How does a binder grip a surface where greasy side chains lie among charged ones? This site, on the ferredoxin subunit of 3-phenylpropionate/trans-cinnamate dioxygenase from Ekhidna, consists largely of strands that mix valine and leucine with lysine and arginine, with glutamates in nearby loops. Covering nonpolar surface is generally favorable, but polar groups stripped of water need new partners.

Target sequence: MKVKLFESQAKAKEVLNDNEPRLVRAEGKEICIVRKGERIFAFQDACAHMGENLHKGKTNYLNEIVCPLHTYRFNMKTGEEAEQRCKSLKVYDIITDSEGIHLEI

Starting nanobody: QLQLVESGGGLVQAGGSLRLSCTASGRTYTMGWFRQGPGKEREFVASISWSGGSTYYADSVKGRFTISRDNAKNTLYLQMNSLKSEDTAVYYCAKISRNILLGDKPFYFYVDVWGKGTRVTVSS

Predicted structure:
């Protein structure tokens, strides 16, 4: 199912700081989102290792979300852990169309 | 099919008070008030859960407006105090089917049913 997050890129930039993880709650799910420029990544908020909240973590230049607890690094596009030490994060598609920017759940 | 009928709008002087009502023809769960001022987009004012335990307000009305409901009468209320000219708008009752939270605050609202609106004009 598709849920609207923003009416436009301009609105997304107004609401989301660059490289600052934020928590979205939609349809009973907790989803971490990160904006880098006009690109928005969306993935499960629970770290795949121990369930720590990824929105409390940081990003890096490799487009990875870094878990704040054990510094596991996950690619924000694919969800894959950098050393394949645990399962991948669930990633969510971001769809941009004439109606806005949407999260596919 | 659910219908929402607002009442209580009118002309009021700045600093005054007004109470809006919205009667629903059926079950409504989460409800809210929205408004649209002259030349502006429709904006969120307040929302309330079915139990009344979760209420949210736009920053512009916080402390001046109170949302409440009477589930036995299927009625939603908005008490508007300390009214300002900026509060001039058509006020809409809405059944909110779901919302999206950013952190702990409502961020985006999906509305199933809109009322027809009631006009509030605040004169100086």
């Amino acid at each position: 199912m598709k849920v609207k997050l923003f009416e436009s890129q301009a609105k997304a930039k107004e609401v989301l700081n660059d490289n600052e993880p934020r928590l979205v709650r939609a349809e009973g799910k907790e989803i971490c989102i990160v904006r880098k420029g006009e690109r928005i990544f969306a993935f499960q908020d629970a770290c795949a290792h121990m369930g720590e909240n990824l929105h409390k973590g940081k990003t890096n230049y490799l487009n990875e979300i870094v878990c704040p607890l054990h510094t596991y690094r996950f690619n924000m596009k694919t969800g894959e852990e950098a050393e394949q030490r645990c399962k991948s994060l669930k990633v969510y598609d971001i769809i941009t169309d004439s109606e806005g920017i949407h999260l596919e759940i | 099919q659910l219908q929402l009928v607002e009442s209580g709008g009118g002309l009021v002087q700045a600093g005054g008070s007004l109470r809006l009502s919205c009667t629903a023809s059926g079950r409504t769960y989460t409800m809210g008030w929205f408004r649209q001022g002259p030349g502006k987009e429709r904006e969120f004012v307040a929302s309330i859960s079915w139990s009344g335990g979760s209420t949210y307000y736009a920053d512009s009305v916080k402390g001046r407006f109170t949302i409440s409901r009477d589930n036995a009468k299927n009625t939603l209320y908005l008490q508007m105090n300390s009214l300002k000219s900026e509060d001039t708008a058509v006020y809409y009752c809405a059944k909110i089917s779901r919302n999206i939270l950013l952190g702990d605050k409502p961020f985006y609202f999906y509305v199933d049913v809109w009322g027809k609106g009631t006009r509030v004009t605040v004169s100086s």

Structures and outcomes alike come from computation, with no assay behind them. Each round changes the parent sequence, meaning the best binder so far. Numbering runs sequentially along each chain and follows no antibody scheme.

## Round 1: position 108

What does methionine in place of Tyr108 do?

Prediction: The change is neutral, and the parent sequence stays. Tyrosine rests against target Lys4 and hydrogen-bonds to Glu7, whereas methionine only grazes Lys4 and Leu5. Binder Phe107 gains contact with target Leu5, which may offset the loss.

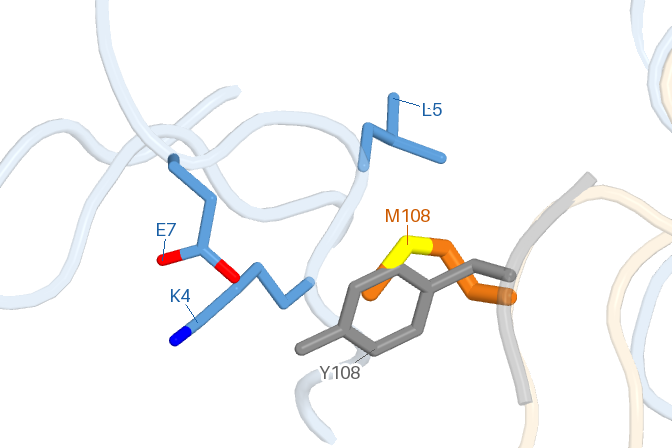
Methionine (new, orange) in place of Tyr108 (old, gray), with target Lys4, Leu5 and Glu7 (blue). Only one of the repeated predictions is pictured each time, with dashes for its possible hydrogen bonds; the text goes by what most predictions agree on, which may be fewer bonds.

## Round 2: positions 101 and 110

What about glutamate in place of Leu101, with threonine in place of Tyr110?

Prediction: The pair is expected to reduce affinity. Leu101 lies against target Arg25, their backbones hydrogen-bonded, while Tyr110 touches target Val3 and bonds to the Lys4 backbone. The variant cannot be placed reliably, and either change could be responsible.

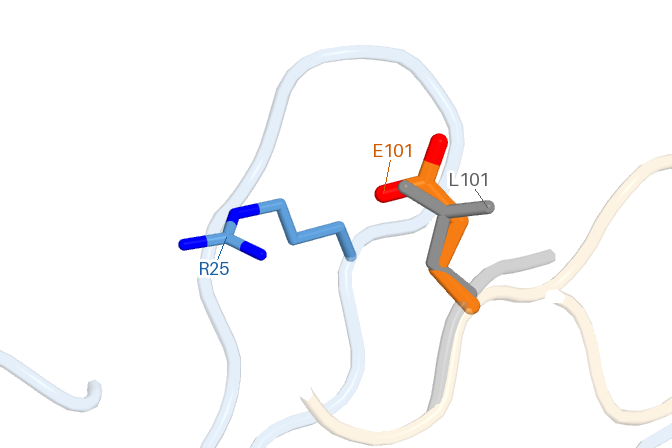
Glutamate in place of Leu101, beside target Arg25.

## Round 3: position 100

How does glutamate fare in place of Ile100?

Prediction: It scores far below the parent sequence. Isoleucine nestles among target Val3, Leu5 and Ala26. No dependable binding arrangement emerges for glutamate, plausibly because this nonpolar patch cannot compensate a buried charge.

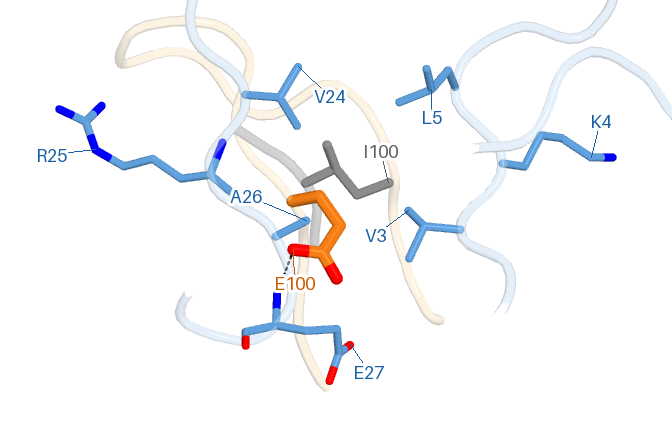
Glutamate in place of Ile100, near target Val3, Leu5 and Ala26.

## Round 4: positions 100 and 108

What follows from valine in place of Ile100 and proline in place of Tyr108?

Prediction: Together they are expected to enhance affinity, and both are carried forward. Valine keeps target Val3 and Ala26 but gives up Leu5, and proline makes no lasting contact.

Binder Phe107 shifts from target Phe6 and Val15 to Leu5, and binder Leu102 reaches target Leu16. Binder Arg98 trades its salt bridge with target Glu27 for a hydrogen bond to the Lys2 backbone. The benefit may come from this resettling of the loop, but neither change can be credited alone.

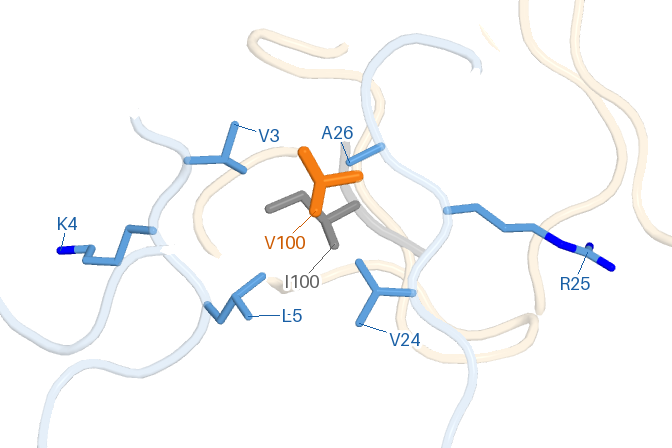
Valine in place of Ile100, near target Val3, Leu5 and Ala26.

## Round 5: position 110

What happens with glutamate in place of Tyr110?

Prediction: Binding is far less likely, by the model. Tyrosine covers target Val3 and Lys4 and hydrogen-bonds to the Lys4 backbone. The variant has no trustworthy placement, and a short, charged side chain probably cannot fill either role.

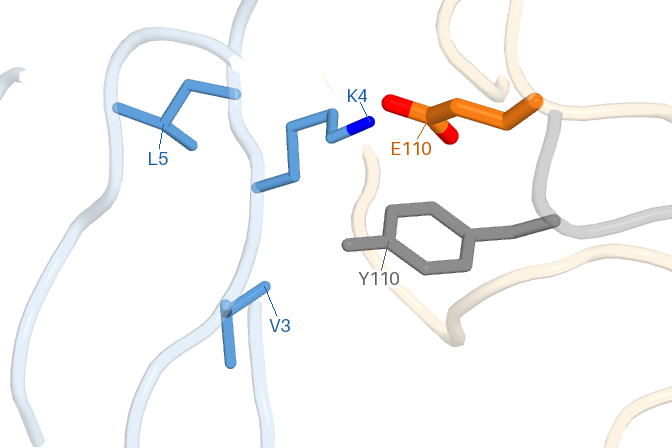
Glutamate in place of Tyr110, with target Val3, Lys4 and Leu5.

## Round 6: position 56

And glutamate in place of Tyr56?

Prediction: This scores above the parent sequence and is kept. Tyrosine only brushes target Lys29, and glutamate only brushes Gly28, so direct contacts explain little. Binder Arg98 regains its salt bridge with target Glu27, which may contribute.

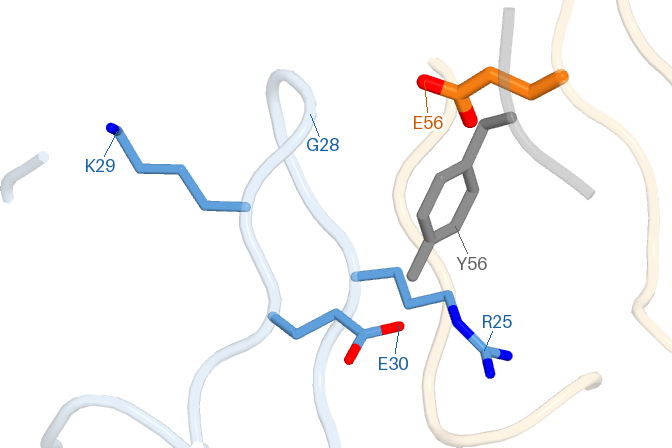
Glutamate in place of Tyr56, near target Gly28 and Lys29.

## Round 7: positions 56 and 109

How do serine in place of Glu56 and tyrosine in place of Phe109 compare?

Prediction: The combination is strongly deleterious. Phenylalanine lies against target Lys4, Leu5 and Glu7, while tyrosine misses Leu5. Serine finds no stable partner, and the bridge from binder Arg98 to target Glu27 disappears, although binder Tyr110 gains contact with target Val3. The costs of the two changes cannot be separated.

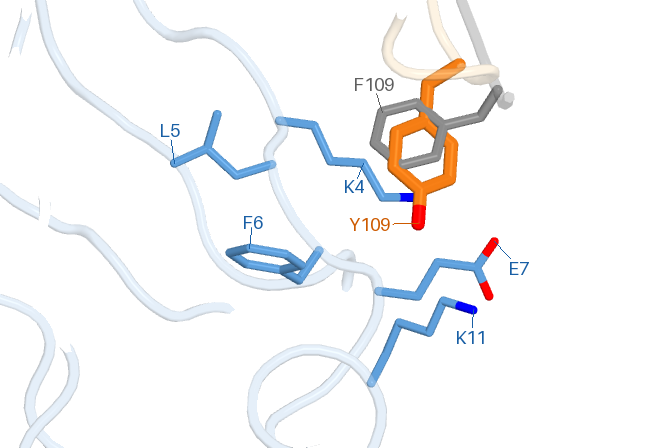
Tyrosine in place of Phe109, with target Lys4, Leu5 and Glu7.

## Round 8: positions 98 and 109

What of valine in place of Arg98, plus proline in place of Phe109?

Prediction: Expected affinity falls sharply, leaving no credible complex. Valine cannot reproduce arginine's side-chain bonding near target Lys2 and Glu27. Proline removes an aromatic ring and constrains the backbone. Either change might explain the drop.

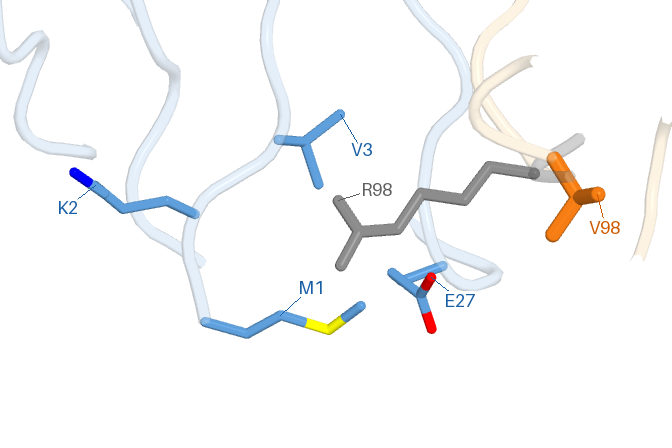
Valine in place of Arg98, near target Met1, Lys2 and Glu27.

## Round 9: position 101

What does isoleucine do in place of Leu101?

Prediction: It scores far below the parent sequence, and its placement is uncertain. Leucine meets target Arg25 through both side chain and backbone. Isoleucine is similarly greasy but branches closer to the backbone, suggesting that shape matters here.

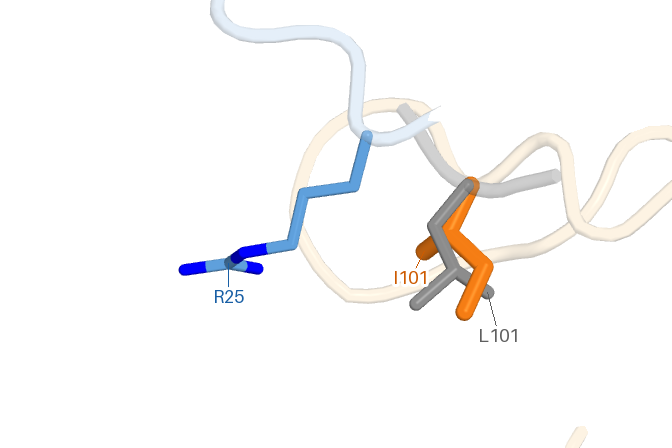
Isoleucine in place of Leu101, beside target Arg25.

## Round 10: position 101

How about methionine in place of Leu101?

Prediction: Methionine is expected to reduce affinity greatly. The backbone hydrogen bond to target Arg25 survives, but side-chain packing is lost, as is the salt bridge from binder Asp59 to that arginine. Leucine may hold Arg25 where the aspartate can reach it.

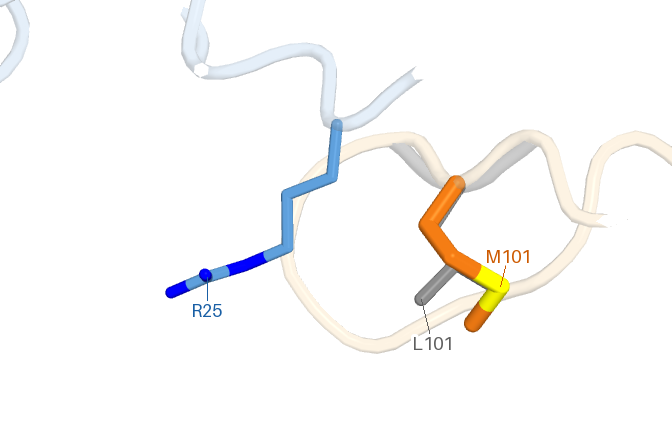
Methionine in place of Leu101, beside target Arg25.

## Round 11: positions 100 and 109

What results from isoleucine in place of both Val100 and Phe109?

Prediction: The variant is much less likely to bind, by the model, and has no reliable placement. Valine touches target Val3 and Ala26, as isoleucine does in the starting design. Suspicion therefore falls on losing the ring against target Lys4, Leu5 and Glu7, though that change is not isolated.

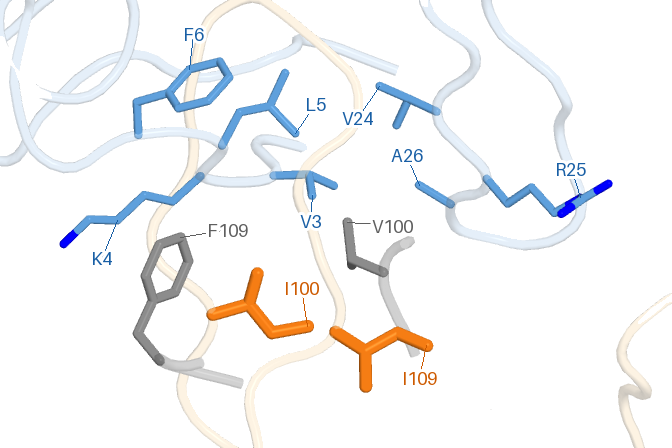
Isoleucines in place of Val100 and Phe109, laid onto the earlier design's pose near target Val3, Leu5 and Ala26.

## Round 12: position 109

What happens with tryptophan in place of Phe109?

Prediction: The change is beneficial and joins the parent sequence. Tryptophan keeps target Lys4, Leu5 and Glu7, adds Phe6, and hydrogen-bonds to the Lys4 backbone. Binder Arg98 and Tyr110 pick up target Met1 and Val3, respectively. These gains apparently outweigh losing Arg98's bridge to target Glu27 and binder Leu102's contact with target Leu16.

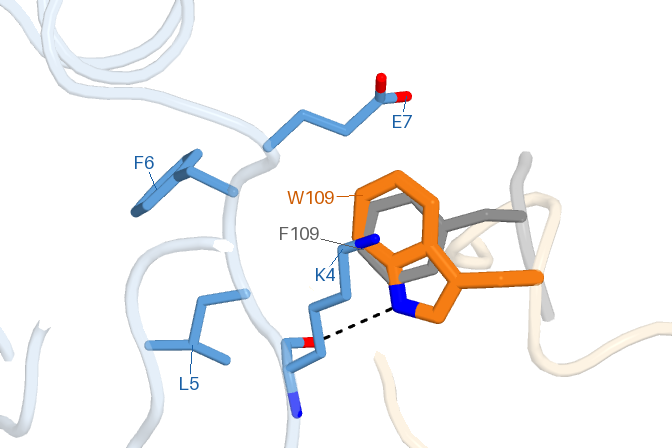
Tryptophan in place of Phe109, with target Lys4, Leu5, Phe6 and Glu7.

## Round 13: position 103

How does leucine fare in place of Gly103?

Prediction: It is strongly deleterious, and no convincing complex forms. Glycine shares a backbone hydrogen bond with target Leu23. A bulky side chain may obstruct that close approach or disfavor the loop's shape.

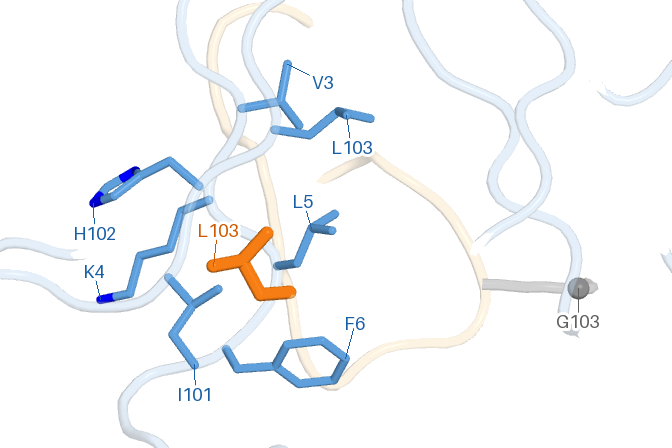
Leucine in place of binder Gly103, laid onto the earlier design's pose, with target residues including Val3, Lys4, Leu5 and Phe6.

## Round 14: position 101

What does glutamate in place of Leu101 do on its own?

Prediction: It is expected to reduce affinity greatly. Although opposite in charge to target Arg25, glutamate keeps only the backbone bond. As with methionine, the packing and the binder's Asp59 bridge vanish, and binder Arg98 also releases target Met1 and Lys2. Fit seems to matter more than charge here.

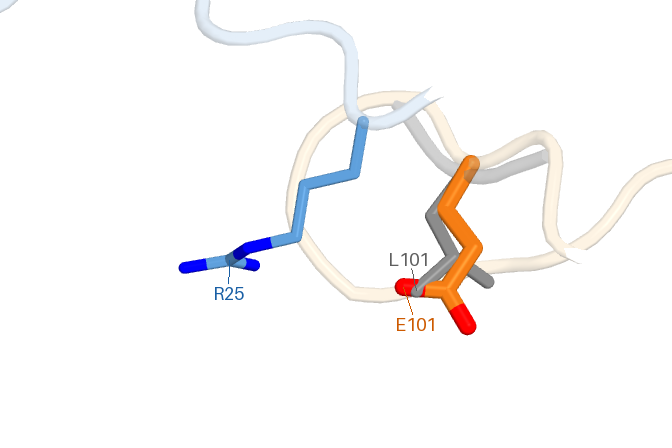
Glutamate in place of Leu101, next to target Arg25.

## Round 15: position 107

What about lysine in place of Phe107?

Prediction: By the model, binding becomes far less likely, with no dependable geometry. Phenylalanine leans on target Leu5, a nonpolar contact that a flexible, charged lysine probably replaces poorly.

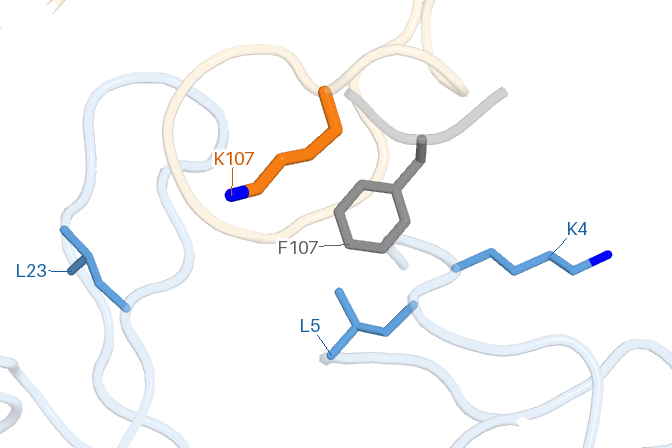
Lysine in place of Phe107, laid onto the earlier design's pose near target Lys4, Leu5 and Leu23.

## Round 16: position 110

What follows from phenylalanine in place of Tyr110?

Prediction: The variant scores far below the parent sequence. Tyrosine touches target Val3 and hydrogen-bonds to the Lys4 backbone. Only the hydroxyl is removed, which points to that bond, although the variant's placement is too uncertain to confirm it.

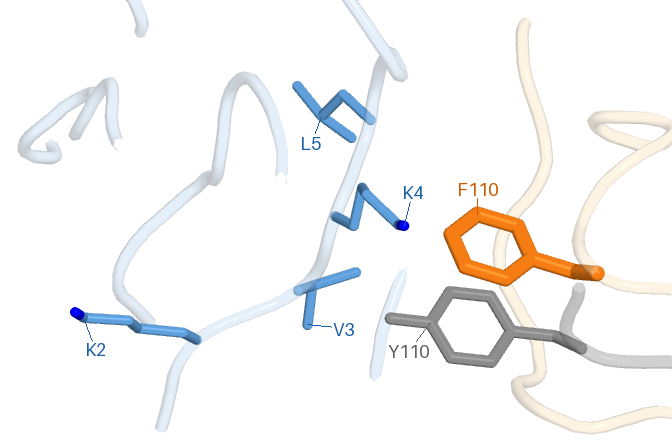
Phenylalanine in place of Tyr110, near target Val3 and Lys4.

## What this target wants

The best design comes from round 12 and carries Glu56, Val100, Pro108 and Trp109. It scores far above the start, and its interface is predicted with moderate confidence.

Final sequence: QLQLVESGGGLVQAGGSLRLSCTASGRTYTMGWFRQGPGKEREFVASISWSGGSTEYADSVKGRFTISRDNAKNTLYLQMNSLKSEDTAVYYCAKISRNVLLGDKPFPWYVDVWGKGTRVTVSS

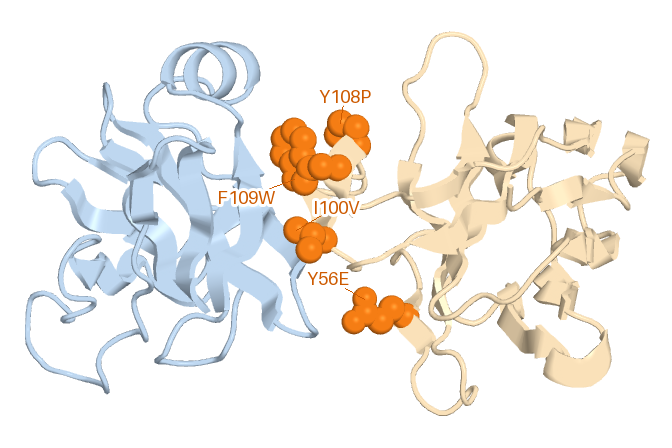
The final complex, with the target pale blue, the binder pale orange and side chains that differ from the start as orange spheres.

The predictions favor a binder loop that combines nonpolar packing with hydrogen bonds to the target's backbone. Along one strand, binder Leu101 and Gly103 pair with target Arg25 and Leu23, while binder Leu102 rests on target Arg22 and binder Asp59 supplies the countercharge to Arg25. Along the other, binder Trp109 and Tyr110 offer aromatic rings and bonds to the backbone of target Lys4, supported by binder Arg98 at target Met1 and Lys2. A compact nonpolar residue suits binder position 100, and phenylalanine suits 107. At the margins, glutamate is favored over tyrosine at 56, and 108 needs no steady contact.

The predictions disfavor glutamate at 100, 101 or 110, lysine at 107 and bulk at 103. They also warn against trusting resemblance: isoleucine or methionine at 101 and phenylalanine at 110 look conservative, yet each is expected to reduce affinity sharply.